# Substitutions in an antibody Fv modeled against a bacterial thioredoxin-like fold protein

The starting design was an antibody Fv positioned across helices and loops of a bacterial thioredoxin-like fold domain-containing protein. All structures and binding effects here were computed rather than measured, and experiments might disagree.

Target sequence: MKIEVLGSGCPRCHTLEKNARQAVQLLGLNAEVEHVTNLQHSIKRMQEVRAMSTPALVVDGKLVLQGKVPSATELVQLLASEVATQQG

Starting design: VH: QVQLQQSGPRLVRPSQTLSLTCAISGDSVSNGLNIWSWIRQSPSRGLEWLGRTLVGENIRNDYAVSVKSRITVNPDTSRNQFTLQLNSVTPEDTALYYCARSDLLKDGNAFDYWGQGTLVTVSS VL: QSALTQPASVSGSPGQSITISCTGTSSDIGDYDPVSWYQQHPDKAPKVLLYDLSERPSGVSSRFSGSKSGNTASLTISGLQAEDQADYHCSSLASNNEIVFGGGTKLTVL

The two are predicted to dock like this:
Amino acid sequence: MKIEVLGSGCPRCHTLEKNARQAVQLLGLNAEVEHVTNLQHSIKRMQEVRAMSTPALVVDGKLVLQGKVPSATELVQLLASEVATQQG
Amino acid sequence: QVQLQQSGPRLVRPSQTLSLTCAISGDSVSNGLNIWSWIRQSPSRGLEWLGRTLVGENIRNDYAVSVKSRITVNPDTSRNQFTLQLNSVTPEDTALYYCARSDLLKDGNAFDYWGQGTLVTVSS
Amino acid sequence: QSALTQPASVSGSPGQSITISCTGTSSDIGDYDPVSWYQQHPDKAPKVLLYDLSERPSGVSSRFSGSKSGNTASLTISGLQAEDQADYHCSSLASNNEIVFGGGTKLTVL
């Protein structure tokens, strides 16, 4: 599982990355979390996934969240749902 | 130096379609980092976001739940503009309508440029 | 009813500081949700003062500042001036990814 955090590198982008890493740890997922910090690459990725708000969270190429920064606990629910959908 | 210039009829009969146009200068409607919205203002509801469009390789639209069954926002790259179409209007759709821009790289939600506003009255 | 609650009016004298509150639910103004603020003079379109809680666009006076505590965002105007007399609106991103606004606050400068 590959998880990308997209945006301009703002404080909310870093908080989303932190909360996503905590959620991955809480679920025991084998997932790579990447905060895309190169601005040109982040812009390209946001355009590819059609993000309309920042920060954005992308799971295996799918835009699953934008504009909001959920708590780690809330992201546990979101990521668990994404795992069930892909495996099911 | 981005400017948004609105046009469209100011009186619409109930059950008809409200159509407004927002012409853009100093930017492109197809700028994949700028998002184009319609917002209205009334004494009873204040400011109300209606919908938005983002034009990249593909067009993506989001609409407010309260109007999503009746609204269409259409970008027009050849004329560098975008339009609002709101079907089946009632007097409750009477409001001052604005178009506005937001910048995805800031947060995509805040509106940094606004049109001049168009007061639309829905009345028999 | 507006999704975000603002006081209907506030007043202050020139040179004073005033604060305008904007309160929502945790889903409308959560710990990390963006908040923007707009100034609107009579018969004019709104003008952005702040985005992402406290970020000031170029050309906006440093007299305008923003903060948040719990589910309440605050706009502070320091060194109040006569031209600050206007309506002020807050905005946030709701849980359903819709953009929502407060009911507006009329600031009177006495």

Numbering is sequential along each chain and follows no antibody scheme. Binder residues are marked VH or VL, and unmarked residues belong to the target.

VH I35, VH R52, VH L54, VH R60 and VH L104 surrounded target M52, while VH L33 and VH L105 lay against helical I43. CDR-H3 formed hydrogen bonds with S8, S53 and T54. VL Y32 rested on T15 and V69, and VL D33 and VL D52 formed salt bridges with K68 and R12, respectively.

## VH R52->F + VL Y32->L + VL N97->T

The mutant modeled here was VH R52->F + VL Y32->L + VL N97->T, and it appeared to impair binding severely. In the starting design, VH R52 had contacted M52, VL Y32 had covered T15 and V69, and VL N97 had grazed Q66. The mutant could not be placed reliably, so no single substitution could be blamed. The starting design remained the parent sequence.

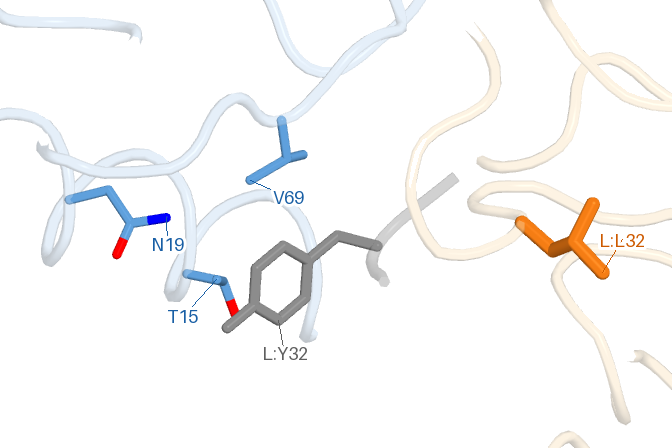
VL Y32->L is overlaid on the earlier pose, with the old side chain gray, the new one orange, and target T15, N19 and V69 blue. Here and below, any dashes link polar atoms that lie close in one sampled model; some don't hold up in repeat predictions, and the text doesn't count them.

## VL D31->Q

With VL D31->Q applied, binding was predicted to be enhanced. Neither side chain at this CDR-L1 position made steady contact with the target. Elsewhere, the VH I59 backbone gained a hydrogen bond to R50, and VH L105 settled against S8 and L39. Any benefit of removing the charge was presumably indirect, since local contacts did not explain it. This mutant became the parent sequence.

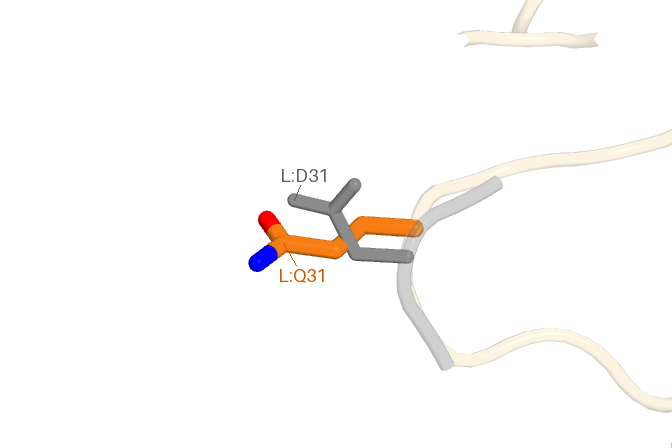
VL D31->Q is shown with no target residue close enough to draw.

## VH I59->F

Introduced into CDR-H2, VH I59->F gave a lower predicted affinity. The backbone hydrogen bond to R50 gave way to a glancing contact, and VL D33 lost a hydrogen bond to the V69 backbone. The β-branched isoleucine may have held the local backbone in place better than phenylalanine did. Isoleucine was retained.

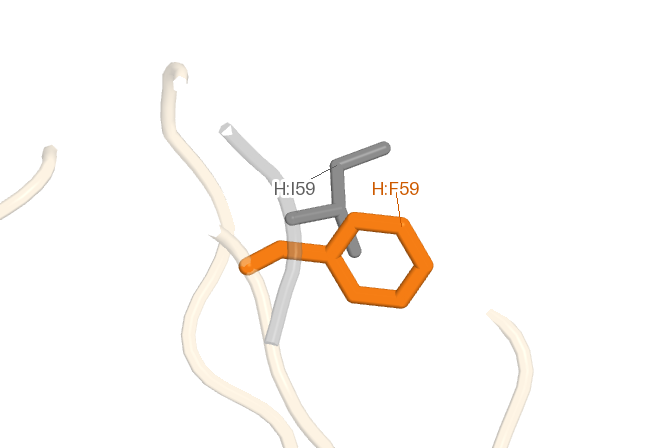
VH I59->F is shown without target residues, none being within drawing range.

## VH N58->T

The model indicated that VH N58->T, if made, would probably improve binding. Asparagine had only brushed R50 in the parent sequence, and threonine brushed both Q47 and R50. Neighboring VH E57 gained a hydrogen bond to Q47 and VL N97 packed against Q66, although VH L54 left M52. Threonine may therefore have acted by adjusting the shape of CDR-H2. It was carried forward.

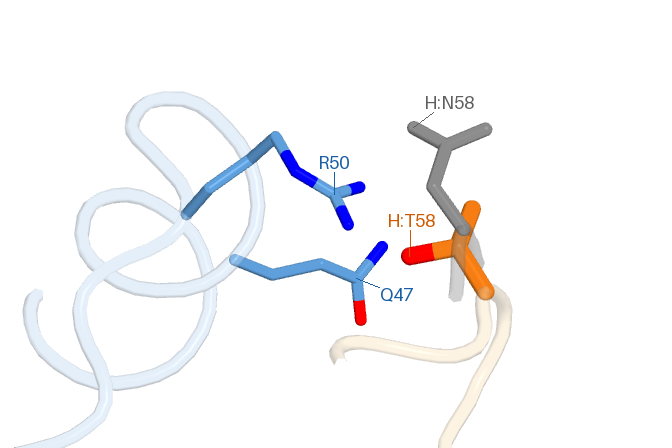
VH N58->T is shown with target Q47 and R50.

## VH R60->G + VL L93->M + VL S95->G

The predicted effect of VH R60->G + VL L93->M + VL S95->G on affinity was detrimental. VH R60 had lain against Q47, R50 and M52 and hydrogen-bonded to the A51 backbone, whereas glycine scarcely reached R50 and M52. Nearby hydrogen bonds to Q47 and R50 also disappeared. In CDR-L3, methionine added packing on Q66 and K68, and VL G95 stayed peripheral. Loss of the large CDR-H2 side chain was a plausible cause, though not an isolated one. The parent sequence was kept.

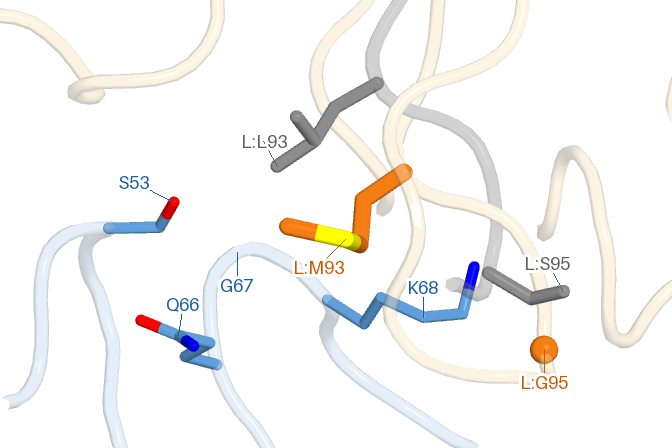
VL L93->M + VL S95->G is shown with target S53, Q66, G67 and K68.

## VL P34->S

Judged against the parent sequence, VL P34->S conferred greatly diminished binding in the model. Proline had packed against R12, and the mutant yielded no dependable placement. In this background, the ring may have supported the pose through that contact or by stiffening CDR-L1. The parent sequence was unchanged.

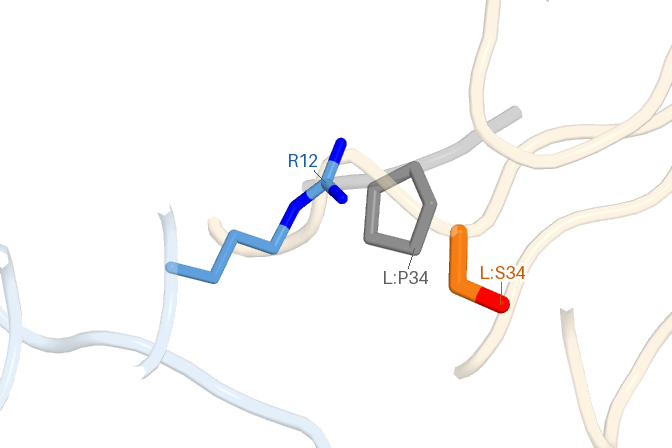
VL P34->S is overlaid on the earlier pose beside target R12.

## VH L33->E + VH R60->Y + VL P34->S

When VH L33->E + VH R60->Y + VL P34->S was modeled, it appeared to enhance binding, and the pose shifted. VH E33 kept the I43 contact, presumably through its methylene groups. VH Y60 lay against Q47 and R50 but gave up the arginine's contacts with A51 and M52, while VL S34 left R12 to skim S53 and G67. VH G32 and VH L54 engaged Q47, and VH E57 moved from Q47 to K44.

The serine that had been so unfavorable alone was thus accommodated, perhaps because the new pose no longer relied on proline. No substitution could be credited individually, and all three entered the parent sequence.

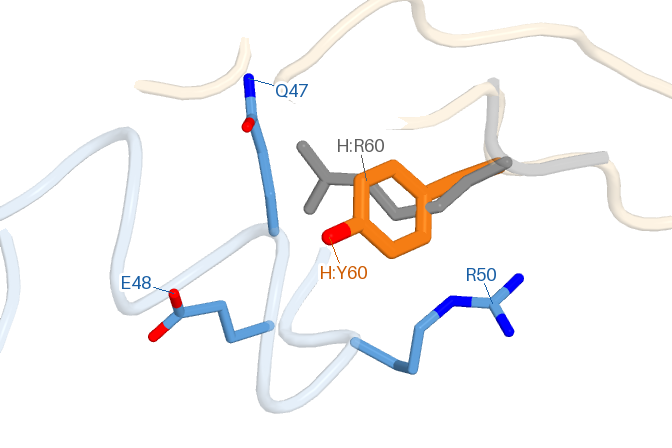
VH R60->Y is shown with target Q47, E48 and R50, with the old binder overlaid on the new pose.

## VH L104->Y + VH D107->S + VL Y32->Q

With VH L104->Y + VH D107->S + VL Y32->Q applied, predicted binding was sharply reduced. VH Y104 kept the leucine's contacts with M46 and M52 and added hydrogen bonds to the backbones of M46, Q47 and A51. However, VH S107 and VL Q32 had no steady partners, the latter having left Q66, and VH G108 lost its backbone pairing with M52. The new bonds apparently could not offset such losses, and the mutant was dropped.

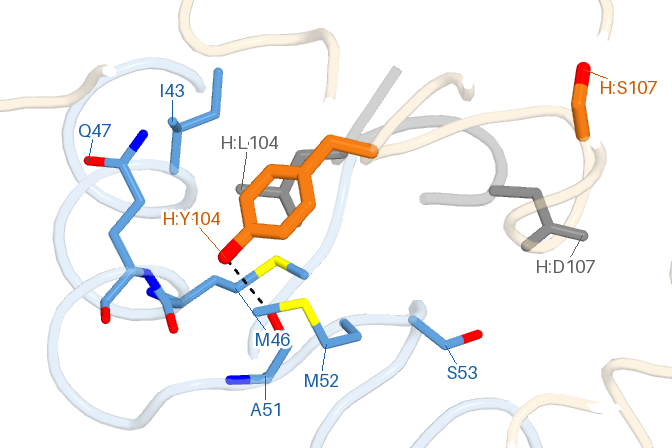
VH L104->Y + VH D107->S is shown with target I43, M46, Q47, A51, M52 and S53.

## VL Y32->L

Introduced alone, VL Y32->L severely compromised computed affinity. Tyrosine had rested on Q66, whereas leucine made no lasting contact. CDR-H3 regained its original hydrogen bonds to S53 and T54, but CDR-H2 lost packing on Q47 and the salt bridge to K44. These distant changes suggested that the longer, aromatic side chain helped orient the whole Fv. Tyrosine was retained.

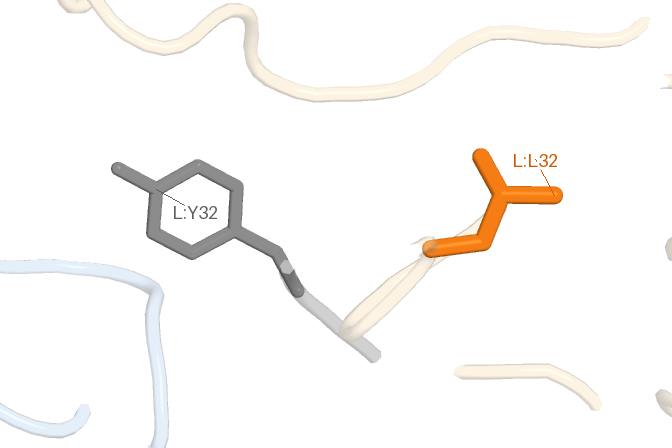
VL Y32->L is shown with the old binder overlaid on the new pose and no target residue near enough to draw.

## VH G56->A

If VH G56->A were made, binding would be expected to weaken. Alanine turned a marginal CDR-H2 contact with Q47 into firmer packing, but adjacent VH E57 stopped packing against K44. The loop may have needed glycine's conformational freedom more than an extra methyl group. Glycine stayed in the parent sequence.

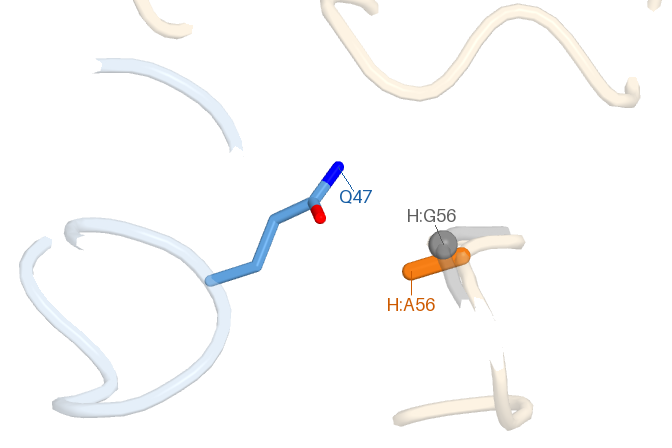
VH G56->A is shown beside target Q47.

## VH L104->N

The computed effect of VH L104->N on affinity was detrimental. Asparagine hydrogen-bonded to the A51 backbone but forfeited the leucine's packing on M46 and M52. A small polar amide was probably a poor partner for these nonpolar methionines, and leucine was kept.

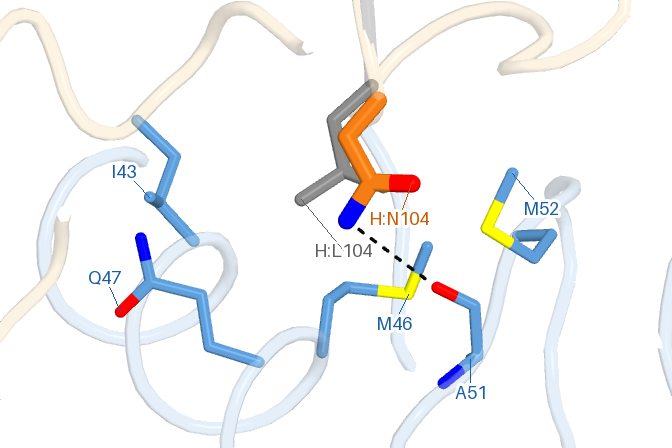
VH L104->N is shown with target I43, M46, Q47, A51 and M52.

## VH R52->M + VL Y32->T + VL D33->Q

Relative to the parent sequence, VH R52->M + VL Y32->T + VL D33->Q conferred diminished predicted binding. VH M52 lost contact with target M52, and VL T32 with Q66. VL Q33 still lay against K68 but lacked the aspartate's salt bridge to R12 and backbone pairing with G67. Each site surrendered an interaction, so any could have contributed. None of the substitutions was adopted.

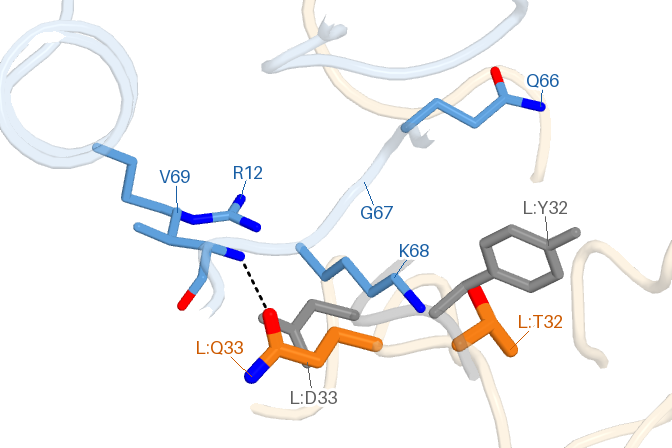
VL D33->Q + VL Y32->T is shown with target R12, Q66, G67, K68 and V69.

## VH R52->K + VH L104->N + VH D107->R

As modeled, VH R52->K + VH L104->N + VH D107->R appeared to impair binding greatly. Lysine preserved the contact with target M52, but VH N104 only grazed I43 and M46, and VH R107 found no stable partner. Backbone hydrogen bonds from VH N61 to R50 and from VH G108 to M52 were lost. Because asparagine alone had cost less, the other substitutions probably added to the penalty. The parent sequence stood.

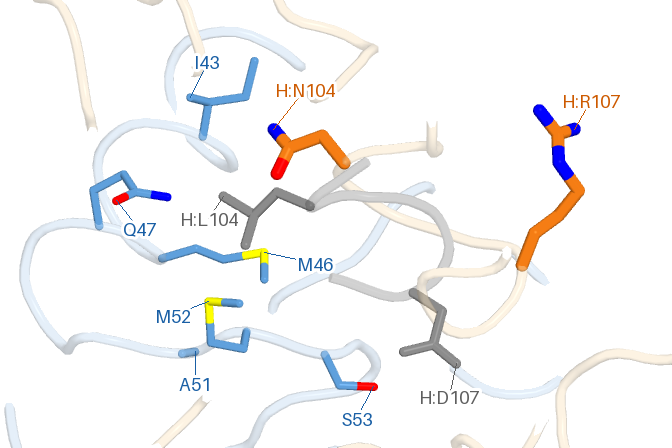
VH L104->N + VH D107->R is shown with target I43, M46, Q47, A51, M52 and S53.

## VH E33->D

With VH E33->D applied, binding was predicted to be reduced. The shorter CDR-H1 side chain hardly reached I43, where glutamate had packed, and VH L105 lost its packing on S8. Since charge was conserved, reach seemed to be what mattered, consistent with leucine having also contacted I43. Glutamate was retained.

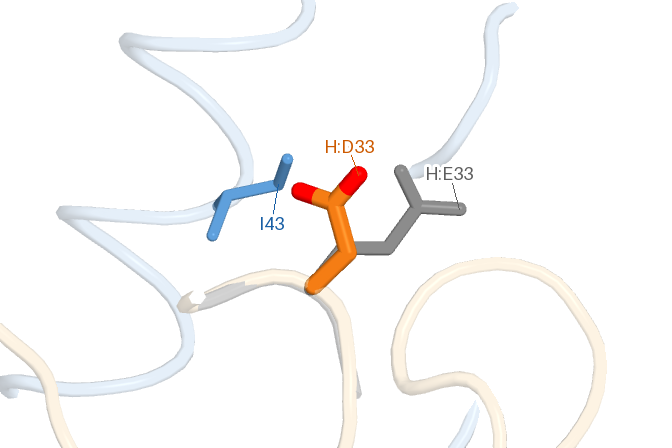
VH E33->D is shown beside target I43.

## VH Y60->R + VH L105->F + VH N109->P

Introduced together, VH Y60->R + VH L105->F + VH N109->P gave a lower modeled affinity. Phenylalanine kept the leucine's contacts and extended them to G7, S42, M46 and T54. Arginine hydrogen-bonded to the Q47 backbone but replaced the tyrosine's packing with a positive charge near R50. Proline lost the asparagine's hydrogen bond to the M52 backbone, and the salt bridge from VH E57 to K44 disappeared. Repulsion and lost polar contacts may have outweighed the broader packing. The mutant was not adopted.

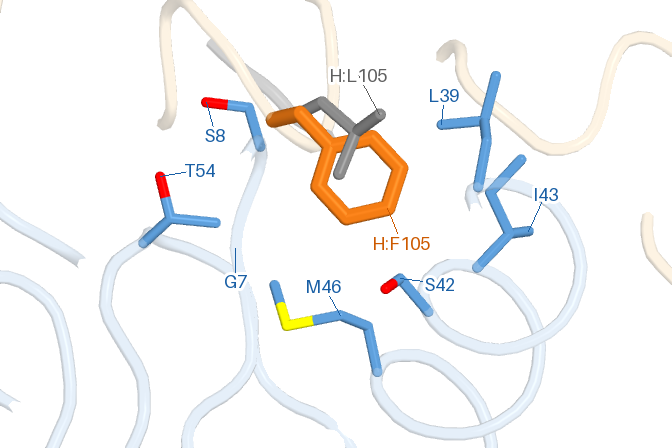
VH L105->F is shown with target G7, S8, L39, S42, I43, M46 and T54.

## The resulting design and the target's preferences

The best design overall carried VH L33->E + VH N58->T + VH R60->Y + VL D31->Q + VL P34->S. It was predicted to bind far better than the starting design, with a confidently modeled interface.

Final design: VH: QVQLQQSGPRLVRPSQTLSLTCAISGDSVSNGENIWSWIRQSPSRGLEWLGRTLVGETIYNDYAVSVKSRITVNPDTSRNQFTLQLNSVTPEDTALYYCARSDLLKDGNAFDYWGQGTLVTVSS VL: QSALTQPASVSGSPGQSITISCTGTSSDIGQYDSVSWYQQHPDKAPKVLLYDLSERPSGVSSRFSGSKSGNTASLTISGLQAEDQADYHCSSLASNNEIVFGGGTKLTVL

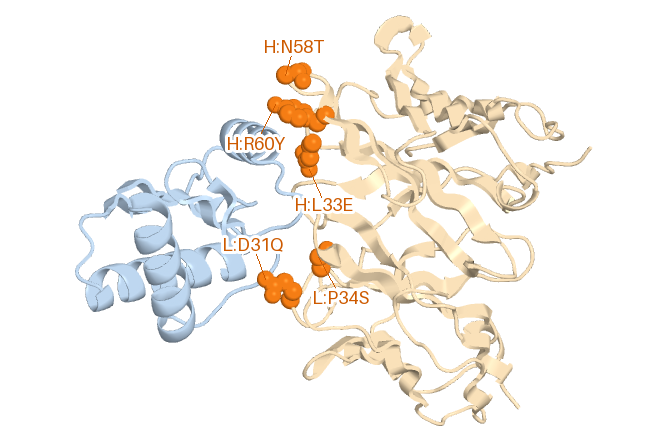
The whole final complex is shown with the target pale blue, the binder pale orange and side chains differing from the start as orange spheres.

The predictions favored a nonpolar center, with leucine at VH 104 against M46 and M52 and leucine at VH 105 against S8, L39 and I43. Around it they favored tyrosine at VL 32 on Q66, a side chain at VH 33 long enough to reach I43, and glycine, threonine and isoleucine at VH 56, 58 and 59. Glutamine was preferred to aspartate at VL 31, apparently indirectly.

Support for tyrosine at VH 60 on Q47 and R50, arginine at VH 52 and asparagine at VH 109 on M52, and aspartate at VL 33 on R12 came only from contacts and combined substitutions. Acidic VH E57, VH D62 and VL D52 paired with K44, R50 and R12, respectively, but were never varied.

The predictions disfavored replacing VL Y32 with smaller side chains, shortening VH E33, placing a small polar residue against the methionines, and introducing VL S34 without its accompanying substitutions. Added packing or hydrogen bonds did not by themselves ensure better predicted binding, particularly when contacts with K44, R50 or M52 were given up in exchange.